Substitutions in an antibody Fv against a halobacterial DUF7344 protein

The target is a DUF7344 domain-containing protein from Halobacteria, possibly a single domain of it: MTASQLPKRDRRYDLLAAPRRRHLLSLLCEHDRLNLEVLTVELTAREIGVVDGSVPADARRRVRIALVHNHLPRLADHDLVAYDLQTGTIVPAEGFDALEPTVERLCDRSSTASEPAASD

The starting Fv, numbered sequentially along VH and along VL: VH: EVQLVESGAEVKKPGASVKVSCKASGYTFTDYRMHWVRQAPGQRLEWMGWIRPLTGKTKYSQKFQDRVTITRDTSASTAYMELSSLRSEDTAIYYCARMPGGPLKILKYKYGDPSDYWGQGTLVTVSS VL: QSALTQPASVSGSPGQSITISCTGTSSDVRIINSVSWFQQHPGKAPKLMLYDVSNRPSGVSSRFSGSKSGNTASLTISGLQAEDEADYYCSSKLKSNQYVFGGGTKLTVL

The predicted pose of the binder on its target:
Amino acid sequence: MTASQLPKRDRRYDLLAAPRRRHLLSLLCEHDRLNLEVLTVELTAREIGVVDGSVPADARRRVRIALVHNHLPRLADHDLVAYDLQTGTIVPAEGFDALEPTVERLCDRSSTASEPAASD
Amino acid sequence: EVQLVESGAEVKKPGASVKVSCKASGYTFTDYRMHWVRQAPGQRLEWMGWIRPLTGKTKYSQKFQDRVTITRDTSASTAYMELSSLRSEDTAIYYCARMPGGPLKILKYKYGDPSDYWGQGTLVTVSS
Amino acid sequence: QSALTQPASVSGSPGQSITISCTGTSSDVRIINSVSWFQQHPGKAPKLMLYDVSNRPSGVSSRFSGSKSGNTASLTISGLQAEDEADYYCSSKLKSNQYVFGGGTKLTVL
């Protein structure tokens, strides 16, 4: 398969291949705004399978680093989110609805989100 | 205490427009979507649309998308619904509502506040 | 018509349990996963009784419960009381992040 045969939707699929990025986007479907620190705890808890939000500091730190240095910049580069690290605010960007079939499927699955341990 | 206070009743002629306001208090206005729902006399509830006050983003019902405009003024904590090209069938009570949702606060709650809050309703009468 | 279908009316006697159905009209059964139920007394705004099929907001009696099977969500009211007499609407979120209400069901307590 040549690079000329990779349409924009295939590159979006690579962006959405990460379970953590999918979970972030599904939370934006259900919530109008996310806070970085709350999001970090939520994603960490889902990945290690805790239900009461008691996450080890080292796991939380690793997830936060990945959000700040990898996931948020990638999502913002594709106009899916906008974020401000000073306030910790994360909101949907103009392109959020442009991926509607894929994003809406993620939002539909988040309404049945009961398997945080199974999503990895 | 969360309150949603709507503007007063309106009487309109066919072909006119109406703009209903909904002033929110008792919470951070930009943290929650605002929905608009109407009910004609003796009829079912109809969802018209929502707005995210923080960004101004809207979604509309397919039925109303050509005639409804939902806006907000964040400095006044107020949402607005404007319905144009009014017809007698648009005679209804128009509600604003805040549904469960808002910002993600803690891990064991899917929604920030699980309560719903409704305006008192605004009667719009369209008659010739 | 509406993406959600409800019976026009149901009735029961005090102390009985009754069930109100809400059936999706499309083959996509995922619409039922986000069903909410609203109670509306005459002249009043609706009140949320259940969301996401079976979750009760604070202050809603445990006599109200919800379930789903296939393409149908159900509201069950146990220990029926006179004040339960009202209109009941189901509502759900569509794939496009839009919302829809069912046609409503009038509950009569005999």

All structures and changes in binding described here are predictions, not measurements.

Trial 1 makes VH Y32F/R52L, and the predicted bond with the target is much weaker than in the starting design, the first incumbent. VH Y32 only grazes target D32, whereas VH R52 lies against it and forms a salt bridge. The variant cannot be placed reliably, but leucine has no charge to offer that carboxylate, a plausible cause.

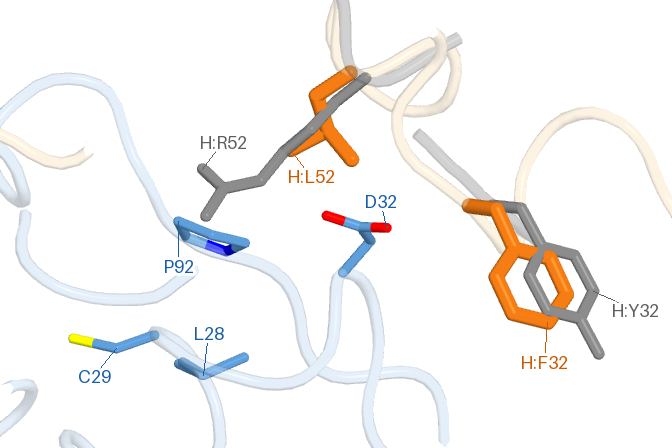
VH R52L and Y32F are laid onto the earlier pose near target D32 and P92, with old side chains gray, new ones orange and target residues blue. Here and below, any dashes link polar atoms that lie close in one sampled model; the discussion ignores those that don't recur across predictions.

Once VH R52T/G102Y/P103N is made in trial 2, the modelled interaction is severely undermined. No dependable pose emerges. The arginine is gone again, and replacing VH G102 and P103 may also reshape the CDR-H3 backbone where it hydrogen-bonds to target H31.

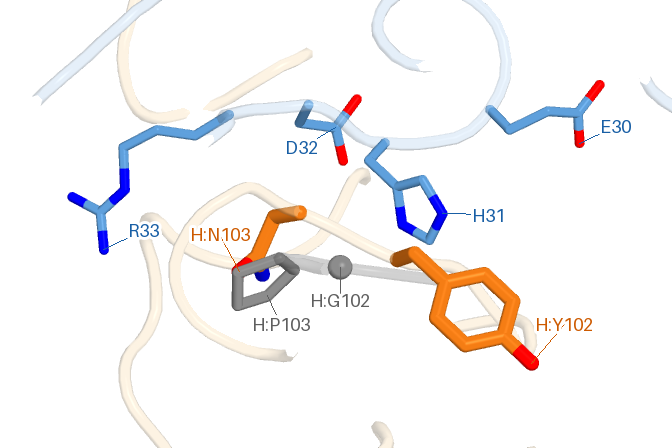
VH G102Y and P103N are laid onto the earlier pose near target H31, D32 and R33.

As a result of VH D31Y/Y32F/R52H in trial 3, predicted affinity falls sharply. The pose is again uncertain. Tyrosine cannot reproduce the salt bridge from VH D31 to target R33, and short, mostly neutral histidine is an unlikely stand-in for arginine opposite target D32.

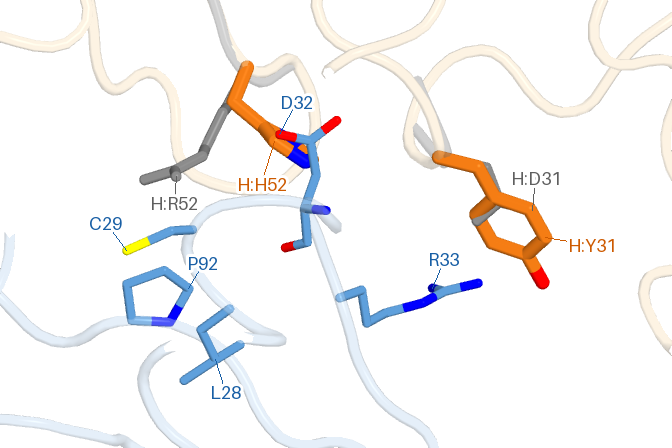
VH R52H and D31Y are laid onto the earlier pose near target D32 and R33.

In trial 4, VH R33K/K105F is predicted to weaken binding. VH R33 holds target D32 by a salt bridge and a backbone hydrogen bond, while VH K105 merely brushes target V38. Lysine keeps the charge but has fewer hydrogen-bond donors than arginine. Without a trustworthy pose, the cause stays open.

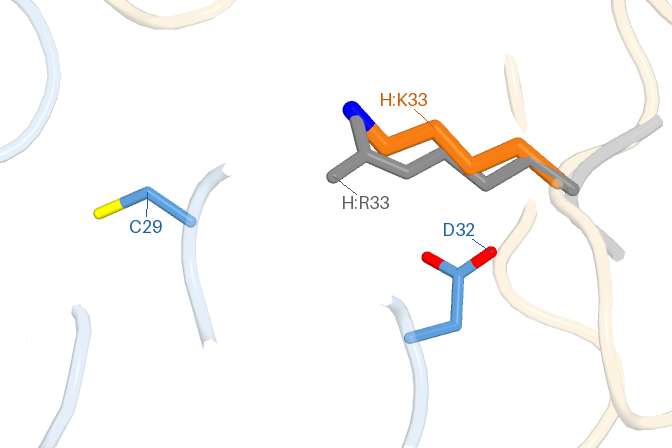
VH R33K is laid onto the earlier pose near target C29 and D32.

In the VH G101Y/I106Y plus VL K95G variant of trial 5, predicted recognition of the target is far better. VH I106 has no lasting contact, but Y106 rests on target E42, A45 and R46, with its backbone hydrogen-bonded to E42 and to the backbone of target D52. VH Y101 adds contacts with target E30, H31 and D32, while VL position 95 stays peripheral. The pose shifts, and VH L104 leaves target L27, L34 and V38. The tyrosines probably more than compensate, and all three substitutions enter the incumbent.

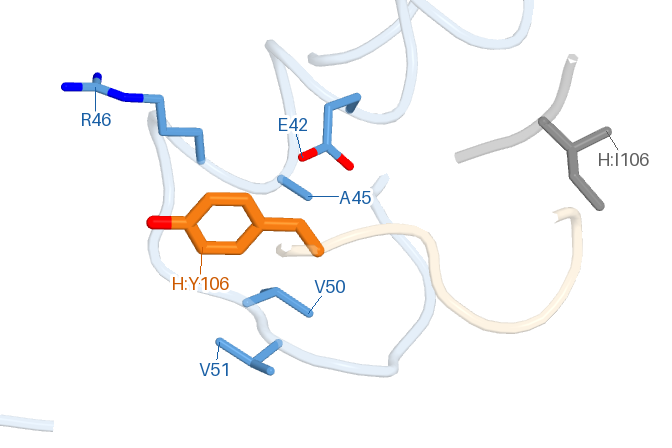
VH I106Y is shown near target E42, A45 and R46, with the old binder laid onto the new pose.

With VH Y106S and VL S34G included in trial 6, the binder is expected to underperform the incumbent. Serine hydrogen-bonds to target E42 but gives up the contacts with A45, R46 and D52. VL position 34 has no stable contact either way, which points to the missing ring.

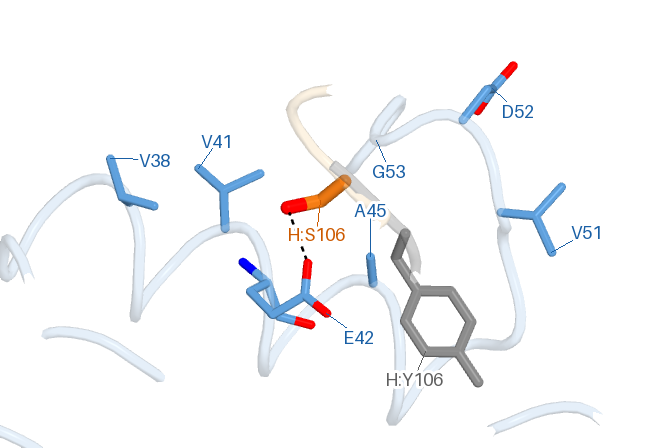
VH Y106S is shown near target E42, A45 and D52.

In the VH D31F/Y106L variant of trial 7, the computed bond is weaker than in the incumbent. In a shifted pose, VH F31 trades the salt bridge to target R33 for contact with target T89 and V91. VH L106 meets target E42 and V51 but loses the backbone hydrogen bonds, so hydrophobicity alone seems insufficient here.

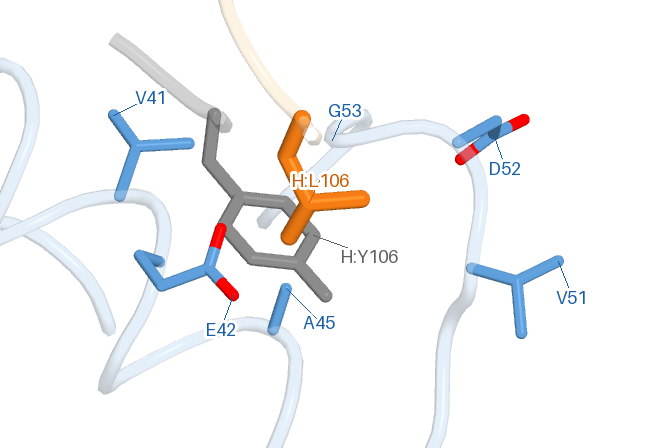
VH Y106L is shown near target E42, V51 and D52, with the old binder laid onto the new pose.

Once trial 8 makes VH Y32E with VL N33S/S34Q, the predicted interaction is undermined. These positions make at most glancing contacts, before or after, and explain little directly. Elsewhere, VH Y101, Y106 and Y111 slip off target E30, A45 and H31, respectively.

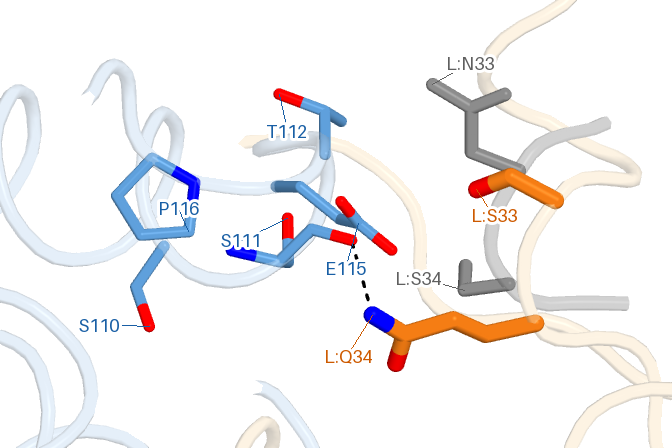
VL N33S and S34Q are shown near target S111, T112 and E115.

As a result of VH Y106Q/Y111L in trial 9, expected affinity drops steeply. The pose shifts, and glutamine keeps target E42 and A45 but loses R46 and D52. VH L111 no longer lies against target H31. Removing flat aromatic surfaces at both sites may account for the size of the loss.

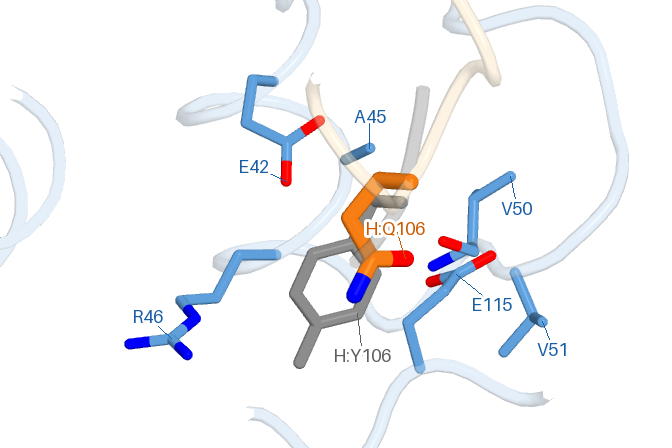
VH Y106Q is shown near target E42, A45 and R46.

In trial 10, VH Y101I/L107T improves predicted binding. VH I101 keeps target H31 but gives up E30 and D32. Threonine retains the leucine's contact with target V41 and backbone hydrogen bond to target E42, and its hydroxyl adds a hydrogen bond to that glutamate. This is the likelier source of the gain, though neither substitution is tested alone. The variant becomes the incumbent.

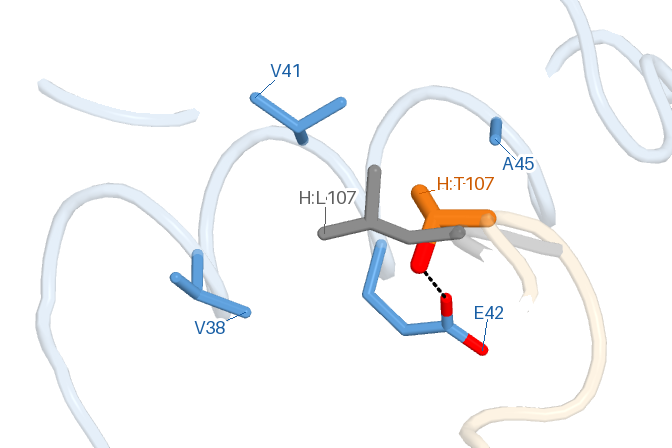
VH L107T is shown near target V41 and E42.

In the VH D31S/L104I variant of trial 11, modelled recognition is far poorer. Serine still touches target R33 but cannot form the salt bridge. VH I104, branched nearer the backbone than leucine, exchanges target H31 for L27. VH Y106 and K108 also let go of target D52, so several losses may add up.

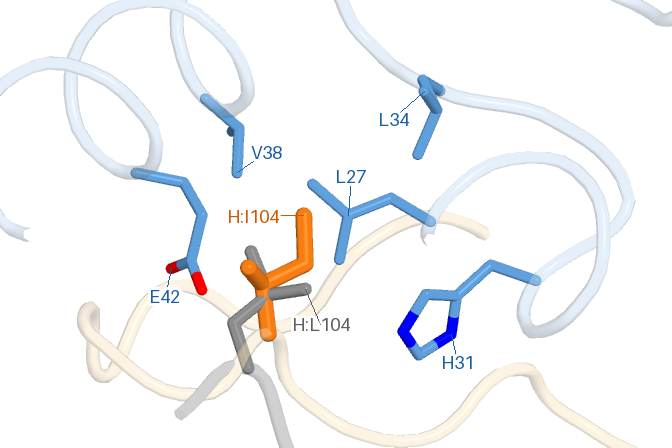
VH L104I is shown near target L27, H31 and E42.

Carrying VH L104F/K108Q in trial 12, the binder is predicted to fall short of the incumbent. Phenylalanine adds target L27, L34 and V38 to the leucine's H31 and E42. However, glutamine loses the lysine's contact with acidic target D52, and the VH Y106 backbone bond to it goes too. Broader hydrophobic contact apparently does not make up for this.

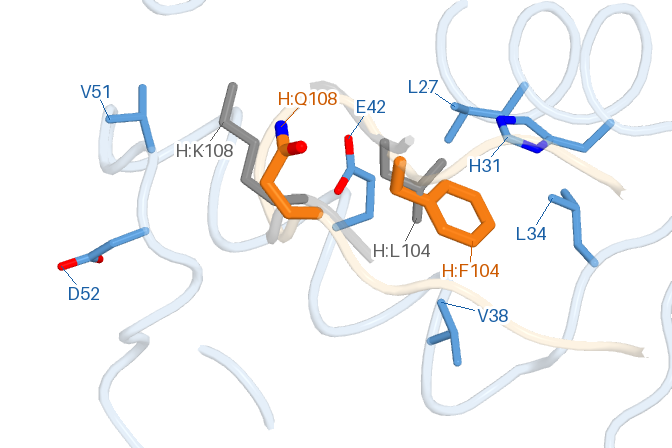
VH L104F and K108Q are shown near target L27, H31, L34, V38 and D52.

In the VH Y106H/K108S variant of trial 13, the predicted bond is weaker than in the incumbent. Histidine keeps target E42, A45 and R46 and adds a hydrogen bond to E42, but loses V51 and D52. VH S108 makes no lasting contact. Release of the target loop around D52 is a likely cost.

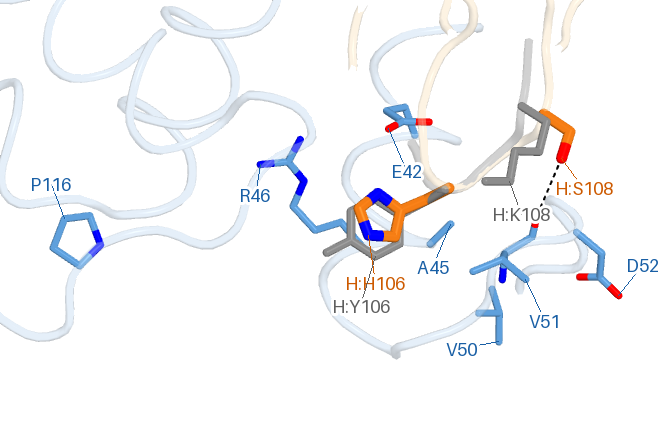
VH Y106H and K108S are shown near target E42, R46, V51 and D52.

Once VH R33K/K57I and VL N97V are made in trial 14, the computed interaction is weakened. VH K33 keeps the salt bridge to target D32 but lacks the arginine's hydrogen bond to the target C29 backbone. As the pose shifts, VH position 57 moves from target D97 to A93 and E94, and VL V97 meets target E100. The hold on target D52 is also lost, leaving no single culprit.

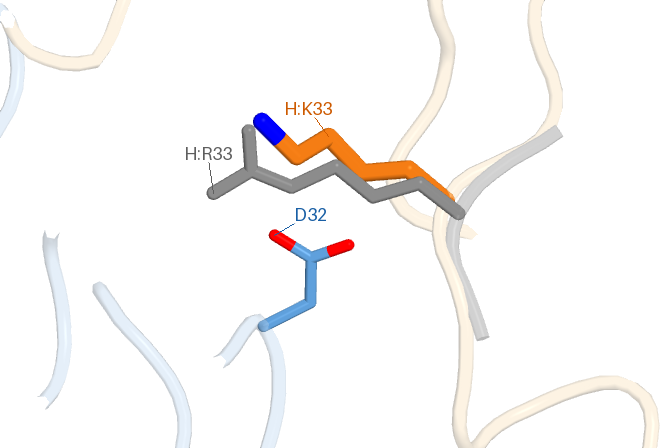
VH R33K is shown near target D32, with the old binder laid onto the new pose.

As a result of VH K105R/T107V in trial 15, predicted affinity decreases greatly. Arginine keeps the backbone bond to target E42 and reaches target A113 and P116. Valine, shaped like threonine but without the hydroxyl, gains target V38 and loses the side-chain hydrogen bond to E42. That loss, with the vanished contacts to target D52, may outweigh the additions.

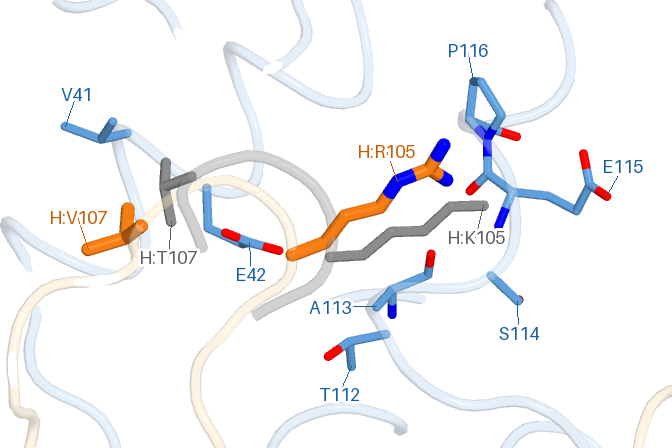
VH K105R and T107V are shown near target E42, A113 and P116.

In trial 16, VH T107V/Y109E/P114D weakens modelled binding. Valine again forfeits the hydroxyl's bond to target E42, and the contacts with target D52 disappear. VH E109 abandons the tyrosine's contact with target V38, a nonpolar residue ill suited to a carboxylate. VH position 114 stays off the interface.

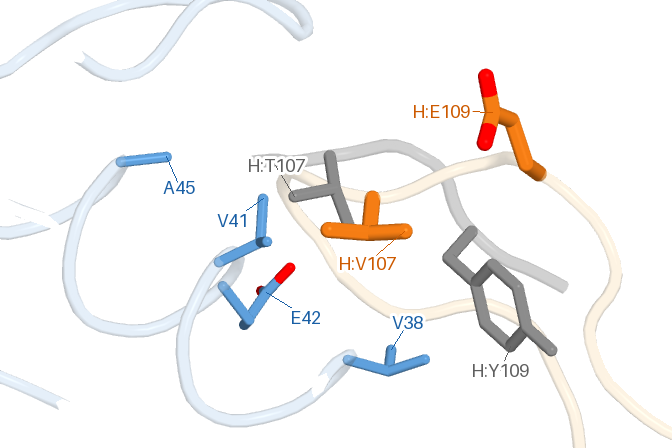
VH T107V and Y109E are shown near target V38, V41 and E42.

In the VH Y32F plus VL N97S variant of trial 17, predicted recognition is better. VH F32 only skims target D32, and VL S97 drops the asparagine's faint contact with target C29, so direct contacts hardly explain the gain. The effect may be indirect, since neighboring VH R33 regains a backbone hydrogen bond to target D32. Both substitutions are kept, and the presence of Y32F here suggests that the losses in trials 1 and 3 came from its companions.

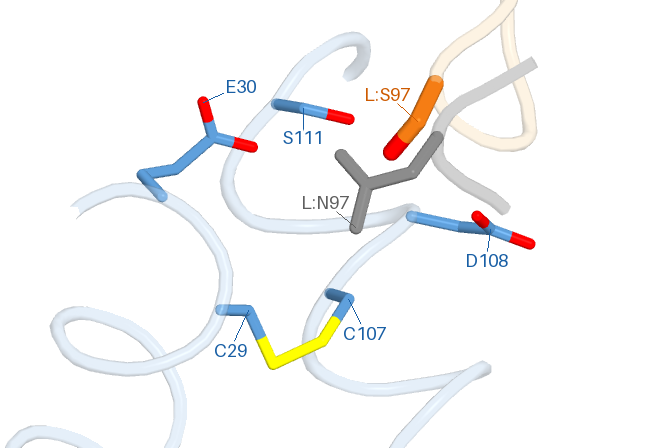
VL N97S is shown near target C29 and E30.

This incumbent is the best design overall, with a confidently modelled interface and far stronger predicted binding than the start. It carries VH Y32F/G101I/I106Y/L107T and VL K95G/N97S.

Its sequence is: VH: EVQLVESGAEVKKPGASVKVSCKASGYTFTDFRMHWVRQAPGQRLEWMGWIRPLTGKTKYSQKFQDRVTITRDTSASTAYMELSSLRSEDTAIYYCARMPIGPLKYTKYKYGDPSDYWGQGTLVTVSS VL: QSALTQPASVSGSPGQSITISCTGTSSDVRIINSVSWFQQHPGKAPKLMLYDVSNRPSGVSSRFSGSKSGNTASLTISGLQAEDEADYYCSSKLGSSQYVFGGGTKLTVL

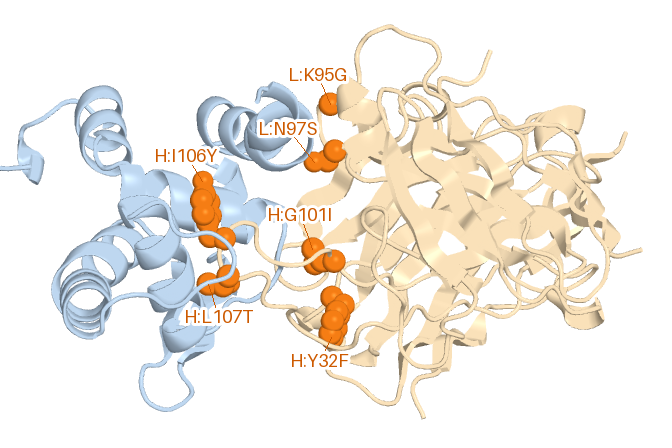
The final complex is shown with the target pale blue, the binder pale orange and side chains that differ from the start as orange spheres.

The predictions favor a binder that grips two parts of this target, although every trial combines substitutions and individual preferences remain inferences. At the target's H31 to R33 loop, they favor complementary charges: arginines at VH 33 and 52 for target D32, and aspartate at VH 31 for target R33. VH I101, L104 and Y111 cover target H31 with nonpolar and aromatic surfaces.

Along the target helix from V38 to R46, the favored CDR-H3 presents the backbone of VH 105 to 107 to target E42, with a threonine hydroxyl at VH 107 and a tyrosine at VH 109 against target V38. Tyrosine at VH 106 spans the helix and the adjoining loop, and together with lysine at VH 108 holds target D52. The light chain contributes mainly a salt bridge from VL K93 to target E30.

The predictions argue against neutralizing the charged partners of target D32 and R33, shrinking VH Y106, removing the VH T107 hydroxyl, or gaining hydrophobic contact at the expense of the hold on target D52.